# Nanobody contacts at the active site of thioredoxin

A tryptophan sits immediately before the active-site cysteines of thioredoxin, presenting a broad aromatic ring to any binder. The target here was a thioredoxin from the Terrabacteria group, and the binder was a nanobody. All structures and outcomes were computed, and none was confirmed by experiment.

Target: MEKEISSYEEFKEEIKEGTVLVDFYAIWCGPCQMLSPIIEEIANEHPEIKVLRVNTDKVQEAAAAYNIYSIPTLLYFKDGNLVDQSVGYRPKNSILAFLKIK

Starting nanobody: EVQLVESGGGLVQAGGSLRLSCAASGRTSSIDVMGWFRQAPGKERTFVARIRWGSGSTYYADSVKGRFTISRDNAKNTVYLQMNSLKPEDTAIYYCAALAFISPTATRQYWGQGTQVTVSS

Predicted complex (target, then binder):
Amino acid sequence: MEKEISSYEEFKEEIKEGTVLVDFYAIWCGPCQMLSPIIEEIANEHPEIKVLRVNTDKVQEAAAAYNIYSIPTLLYFKDGNLVDQSVGYRPKNSILAFLKIK
Amino acid sequence: EVQLVESGGGLVQAGGSLRLSCAASGRTSSIDVMGWFRQAPGKERTFVARIRWGSGSTYYADSVKGRFTISRDNAKNTVYLQMNSLKPEDTAIYYCAALAFISPTATRQYWGQGTQVTVSS
Repeated sequence: MEKEISSYEEFKEEIKEGTVLVDFYAIWCGPCQMLSPIIEEIANEHPEIKVLRVNTDKVQEAAAAYNIYSIPTLLYFKDGNLVDQSVGYRPKNSILAFLKIK
Repeated sequence: EVQLVESGGGLVQAGGSLRLSCAASGRTSSIDVMGWFRQAPGKERTFVARIRWGSGSTYYADSVKGRFTISRDNAKNTVYLQMNSLKPEDTAIYYCAALAFISPTATRQYWGQGTQVTVSS
């Protein structure tokens, strides 16, 4: 299930362990709106992945901490370590590959 | 790159009006949408209004509907926020913002420096 992050402190706690996909977005961003339902599908189909959503207009510290200047941006964490990052909309199969899911 | 320069902020009495301007320069042909956000002391930055550059489609936060009007002048690459019937709760730093395409699938956020609007009772 997706979780909307409300603070940088919450963000730091949520990325500490497990497989985490983070979606940095803004409500008024067109490509972000196209990506949102795909992220929801992945979250529902892959309960082993913790899916976080971070509104860059509200949680500015989290975006700044990871130099998020372009949206949408996906971050992939494994046990607290940033494994990879992807800028821009991409279709579902491409996101699954980014997460190393066959 | 896109640069945004705001103007028009100031002190106004409740019930009064102000017009904010935000001029965009640089690679303005890639701009998808421009808008305004505001941040009151001790509060998070909140959405006010935006205008889609191509279509002219507008959207407003509920708290400003009927009082604020966003508009654009494409020839000047400028967006305006006409603020009428101002209330003390409208007091905030107002930020101009833009999203501009860096590729067909991604946008980059640009922010102005902010302009103070103070509404006295």

Residues are numbered sequentially along each chain, not by an antibody scheme. In the starting model, residues from all three CDRs and the framework surrounded target W28, while CDR3 made backbone hydrogen bonds with target Y69, I71 and Y89. Each round mutated the current lead, meaning the best nanobody so far, and was compared with it.

## The CDR3 contacts

Round 1 tested R108F, replacing a CDR3 arginine that lay against target Y69. When it was introduced into the current lead, predicted binding declined sharply, and the mutation was dropped. The variant could not be placed reliably on the target. Phenylalanine can stack on tyrosine, so the missing feature may have been arginine's charge, reach or ability to donate hydrogen bonds.

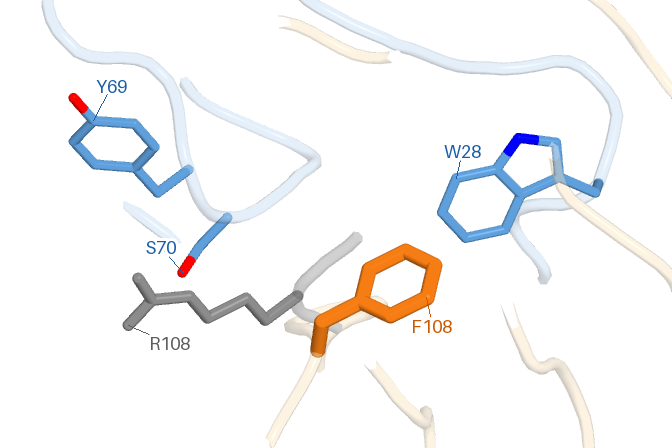
R108F near target W28, Y69 and S70, with the old side chain in gray, the new one in orange and target residues in blue. Each close-up shows one of several predicted models, with close polar atoms joined by dashes; the description keeps to bonds found in a majority of the models.

Round 2 made L99I at a CDR3 leucine resting on target W28 and C29. The modelled complex was far weaker than that of the current lead, and no dependable pose emerged. Isoleucine is as hydrophobic as leucine but branches closer to the backbone, which suggests that this position demands a particular shape.

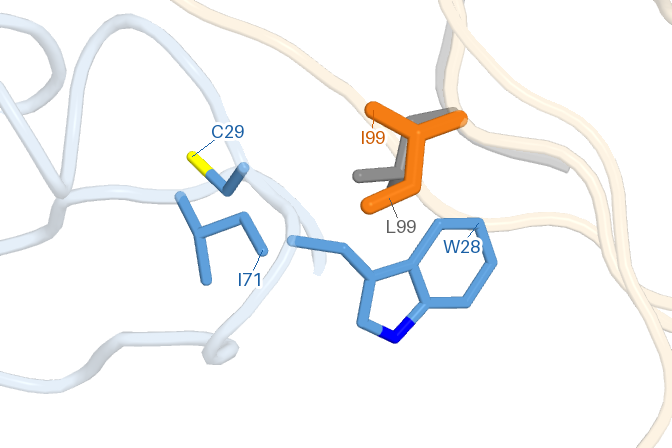
L99I beside target W28, C29 and I71.

Round 3 combined R52L + A98K + T105F + T107F. R52 in CDR2 and A98 in CDR3 only grazed target W28. Further along CDR3, T105 lay on target G88 and Y89, and T107 touched target P31 and hydrogen-bonded to I71. The binder was predicted to end up binding much worse, with no settled placement. The phenylalanines may have crowded a closely paired stretch of backbone, although no mutation could be blamed individually.

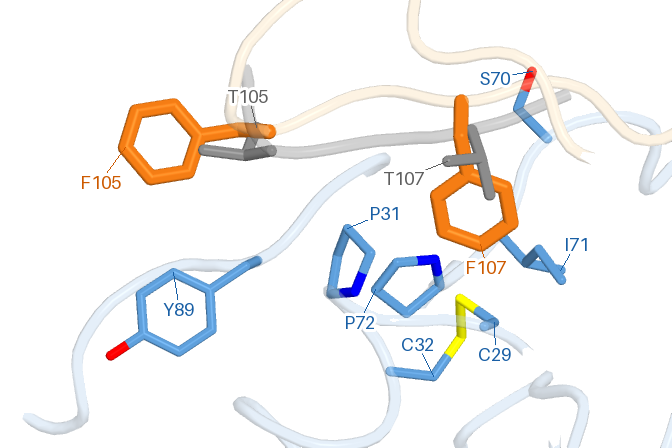
T107F and T105F near target P31, I71 and Y89, with the variant laid onto the earlier design's pose.

Round 4 tested R50Q + A98M + I102V + A106E. R50 in CDR2 packed against target W28. The CDR3 residues made only light contacts: A98 with target W28, I102 with S70 and V87, and A106 with a patch including I71, P72 and G88. The predicted result was much worse binding. Q50 still met target W28, and E106 hydrogen-bonded to target S70 and packed on V87, but T105 lost target G88. A glutamate in this largely nonpolar patch may have cost more than its hydrogen bond returned.

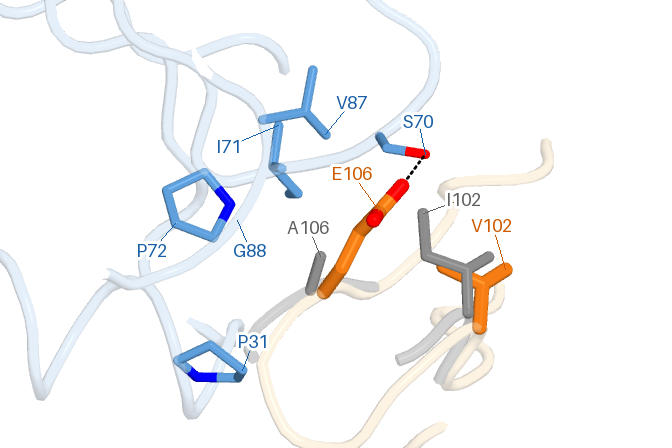
A106E and I102V near target S70, P72, V87 and G88.

Round 5 made I102L alone, at the CDR3 residue that brushed target S70 and V87. With this mutation, predicted binding declined, and the starting design remained the current lead. L102 kept only the light contact with target S70, as V102 had. Isoleucine may fit this edge better, though such faint contacts explain little.

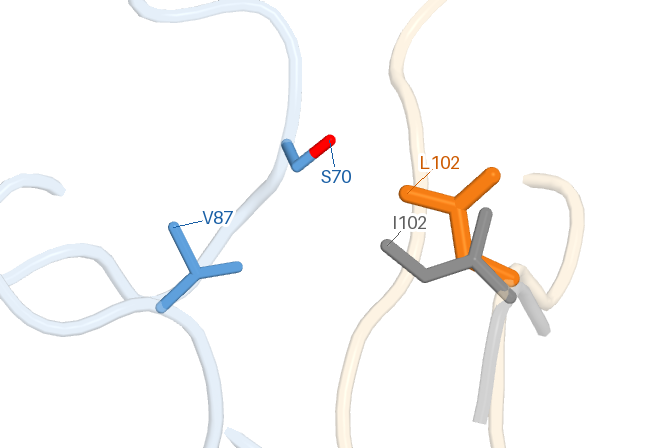
I102L beside target S70 and V87.

## Around the tryptophan and the active-site loop

Round 6 combined M34I + R50L + A98W + R108G. M34 in CDR1 and A98 skimmed target W28, R50 packed on it, and R108 lay against target Y69. This complex was computed to bind far less tightly than the current lead, and its arrangement was uncertain. Removing the arginines and adding bulk beside target W28 were both plausible causes.

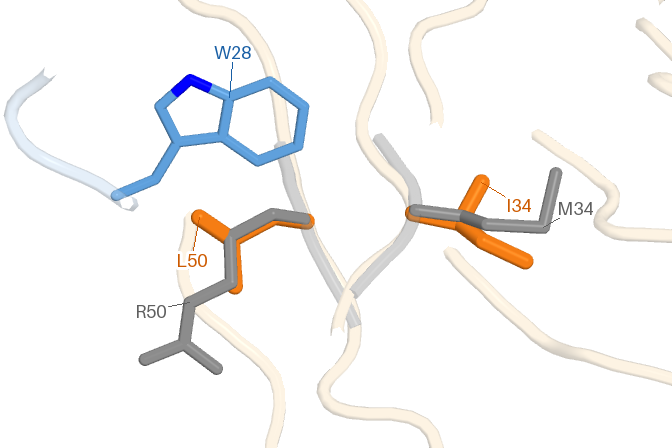
R50L and M34I near target W28, with the variant laid onto the earlier design's pose.

Round 7 tested R50Y + R52F + L99I + R108K, changing the CDR2 arginines near target W28, the leucine on W28 and C29, and the arginine on Y69. The binder was expected to bind much worse, and it had no reliable pose. L99I had been damaging by itself, so the round said little about the aromatic residues or whether lysine could replace R108.

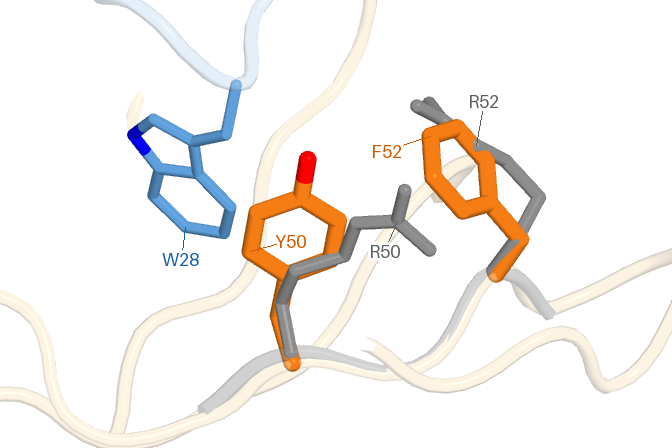
R50Y and R52F near target W28, with the variant laid onto the earlier design's pose.

Round 8 paired A97D + T107E in CDR3. A97 packed on target W28, while T107 touched target P31 and bonded to the I71 backbone through both its main chain and its side chain. The prediction was better binding, and the variant became the current lead.

E107 kept the main-chain bond and the target P31 contact, gave up the side-chain bond, and reached target C29. D97 had no persistent partner. Binder Y59 took up contact with target W28 as F37 lost it, and the hydrogen bonds from binder R45 and Q109 to target Q60 and T56, respectively, disappeared. Glutamate's longer reach along the active-site loop may have helped, but the mutations were not separated here.

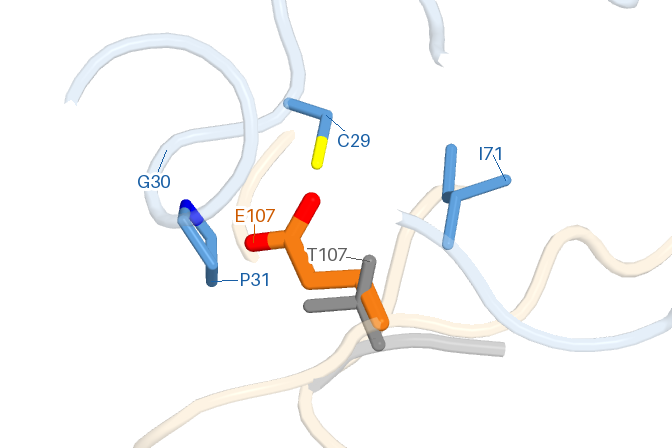
T107E beside target C29, G30, P31 and I71.

Round 9 made D32Y at a CDR1 aspartate that only skirted target W28 and G30. When it entered the current lead, predicted binding fell steeply, and no trustworthy pose remained. The slight original contacts did not explain this, although a small acidic residue may help shape the loop.

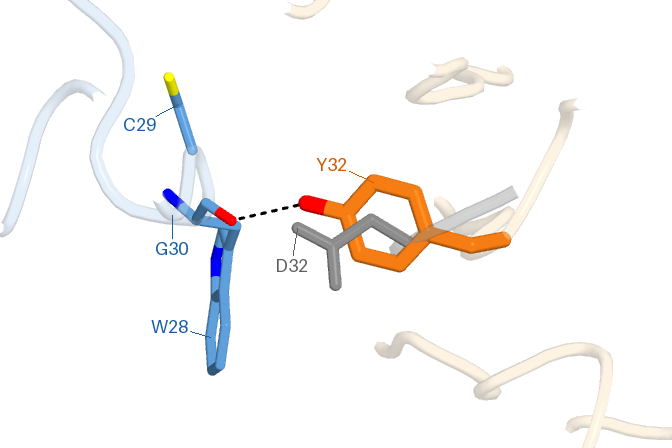
D32Y near target W28, C29 and G30.

Round 10 tested Y59L, at the CDR2 tyrosine now resting on target W28. The modelled complex bound about as tightly as the current lead, and Y59 was retained. L59 still packed on target W28, while binder F47 and R50 gained contacts with target I27. A nonpolar surface appeared sufficient here, with no evident need for a ring.

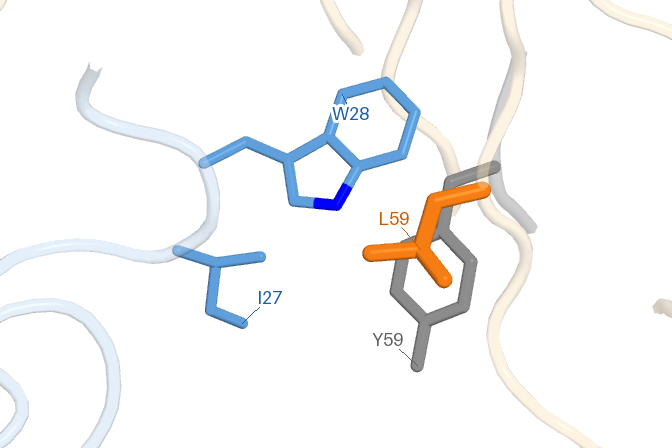
Y59L beside target I27 and W28.

Round 11 made D32H, again at the aspartate bordering target W28 and G30. The binder ended up with worse predicted binding, and D32 stayed. H32 only brushed target W28, binder R52 lost its hydrogen bond to the W28 backbone, and F101 left target P31. Binder R45 and Q109 regained contact with the target, but binder D97 came close to the like-charged target D57. The mutation seemed to shift the wider interface.

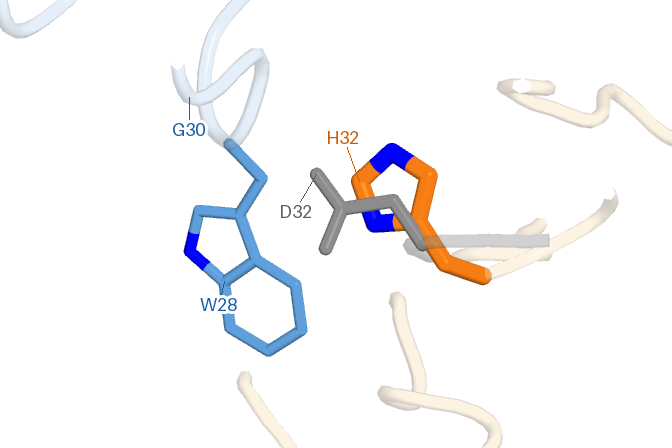
D32H near target W28 and G30.

Round 12 tested V33T at a CDR1 valine that had packed against target W28. Better binding was predicted, and the variant became the current lead. T33 touched the tryptophan only lightly, so the contacts did not account for the gain. Threonine is similar to valine in size, and its hydroxyl may suit a partly exposed position.

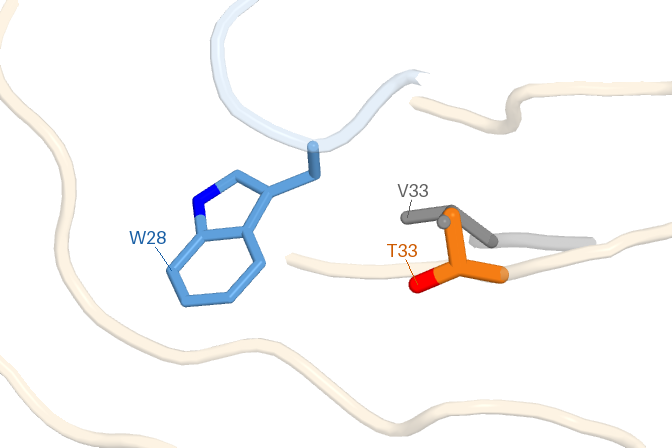
V33T beside target W28.

## The flanks of the interface

Round 13 paired T33E + R108Y, replacing the threonine at the edge of target W28 and the arginine on target Y69. When both were introduced, predicted binding declined greatly, and the pair was discarded. E33 packed on target W28 and Y108 on Y69, but binder R52 lost its bond to the W28 backbone and E107 lost target C29. As in round 1, a ring may have been a poor substitute for R108, though T33E could also have contributed.

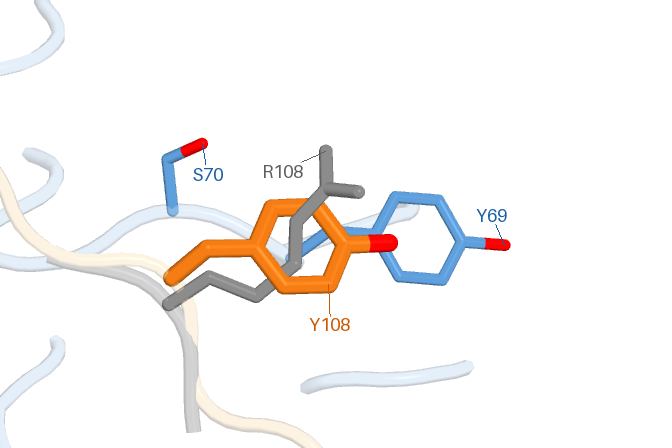
R108Y beside target Y69 and S70.

Round 14 combined M34K + W53V + T105S + Q109K. M34 in CDR1 and W53 in CDR2 had no stable contact with the target. In CDR3, T105 lay on target G88 and Y89, and Q109 hydrogen-bonded to target D57. The complex was computed to bind more tightly than the current lead and replaced it.

K34 and V53 stayed off the target, S105 preserved the packing and the backbone bond with target Y89, and K109 formed a salt bridge with target D57. That charge pair was the most visible explanation, but no variant isolated it.

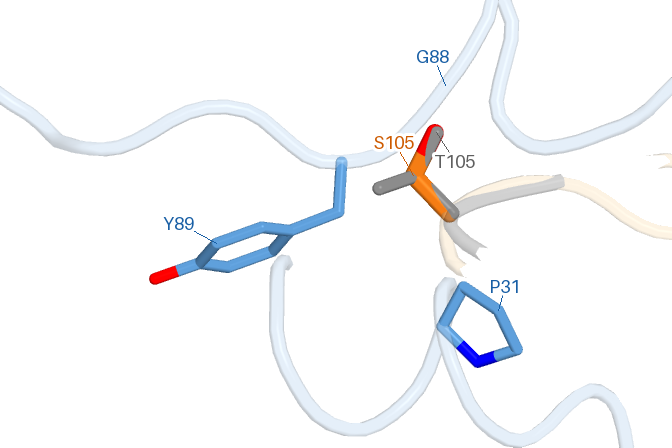
T105S beside target P31, G88 and Y89.

Round 15 made D97A, restoring the original CDR3 residue where aspartate had no lasting target contact. The binder was predicted to bind about as well as before, and D97 was kept. Binder A97, T33 and F37 packed on target W28 while F47 and Y59 left it, and E107 lost target C29. These arrangements appeared interchangeable, suggesting indirectly that T107E had mattered more in round 8.

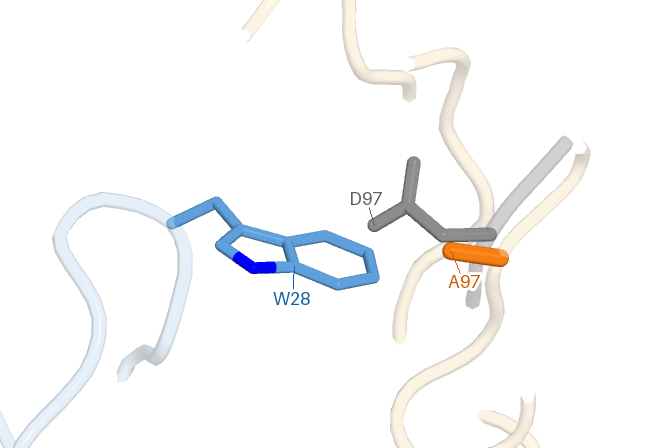
D97A beside target W28.

## The CDR loops over the active site

Round 16 tested D32P + L99R + I102L + S105V. D32 bordered target W28 and G30, L99 covered W28 and C29, I102 grazed S70, and S105 lay on G88 and Y89. The computed outcome was far worse binding, without a credible pose. Placing a charge in leucine's nonpolar site was a likely cost, but proline could also have distorted CDR1, and I102L had already been unfavorable.

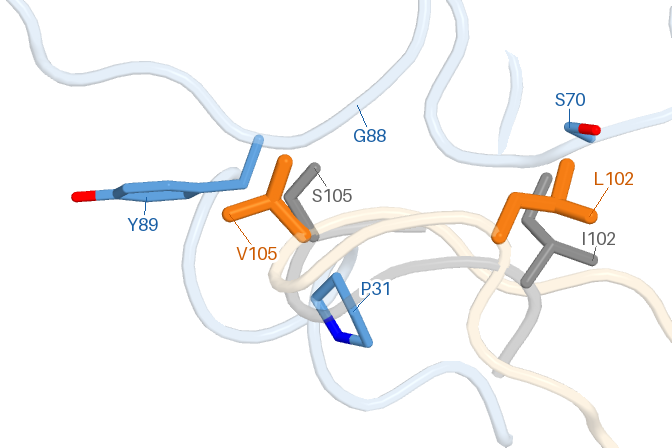
S105V and I102L near target P31, S70, G88 and Y89.

Round 17 combined D32E + R50Y + L99V + F101I. D32, R50 and L99 all adjoined target W28, and F101 in CDR3 rested on target P31. With these mutations in the current lead, predicted binding dropped heavily, and the placement was unresolved. Valine shares isoleucine's early branching and may have fitted position 99 poorly, although the other mutations confounded that reading.

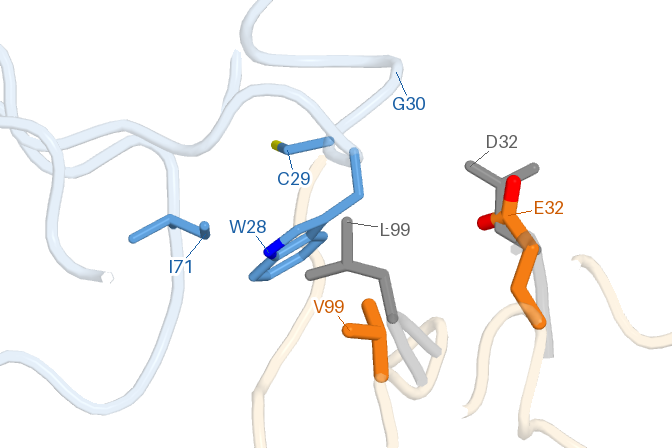
L99V and D32E near target W28, C29, G30 and I71.

Round 18 made R50F alone, at the CDR2 arginine packed against target W28. The complex was predicted to bind far less tightly than the current lead, and no convincing pose was found. Glutamine, leucine and tyrosine had also appeared here only in much poorer variants. All lack arginine's positive charge, which may interact favorably with the tryptophan ring.

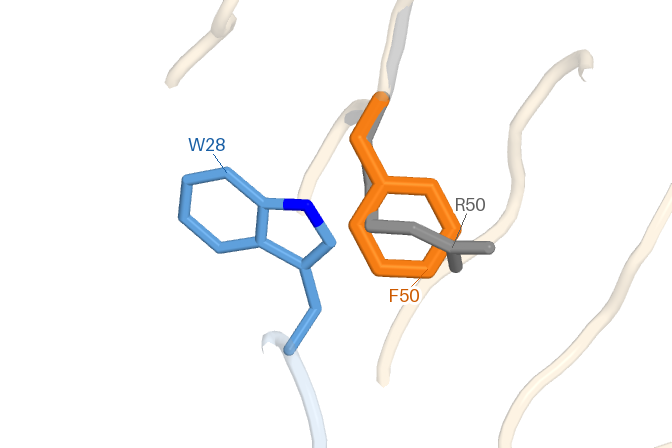
R50F near target W28, with the variant laid onto the earlier design's pose.

## What this target wants from a binder

The best design overall came from round 14 and carried V33T + M34K + W53V + A97D + T105S + T107E + Q109K. Its interface was modelled with confidence, and its predicted binding was far better than that of the starting nanobody.

Final nanobody: EVQLVESGGGLVQAGGSLRLSCAASGRTSSIDTKGWFRQAPGKERTFVARIRVGSGSTYYADSVKGRFTISRDNAKNTVYLQMNSLKPEDTAIYYCDALAFISPSAERKYWGQGTQVTVSS

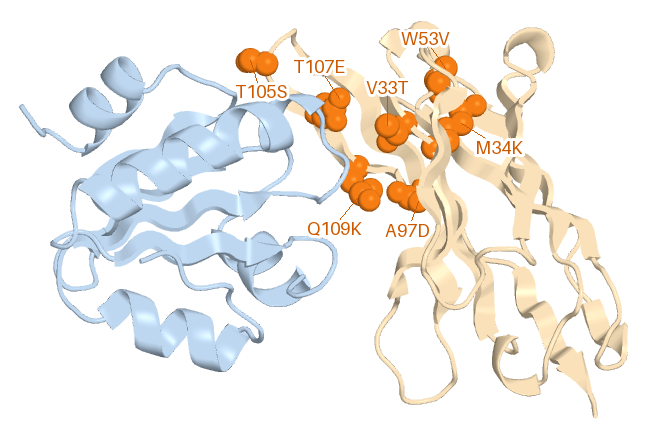
The final complex, with the target in pale blue, the binder in pale orange and side chains that differ from the start as orange spheres.

The predictions favored enclosing target W28 with leucine at binder position 99 and arginine at 50, supported by F47 and by a hydrogen bond from R52 to the tryptophan's backbone. Position 59 accepted tyrosine or leucine, and 97 accepted alanine or aspartate. In CDR1, aspartate was preferred at 32 and threonine at 33.

Along CDR3, the favored design placed F101 on target P31, a small side chain at 105 against target G88 and Y89, and glutamate at 107 against target C29 and P31. The backbones of 105 and 107 paired with target Y89 and I71. Binder R108 lay on target Y69 and hydrogen-bonded to its backbone and to S70, while K109 matched the charge of target D57. The preferences at 105, 107 and 109 rested on combined mutations and were less certain.

The predictions argued against phenylalanine in place of R50 or R108, rings at 32, and even the conservative exchanges of leucine to isoleucine at 99 and isoleucine to leucine at 102.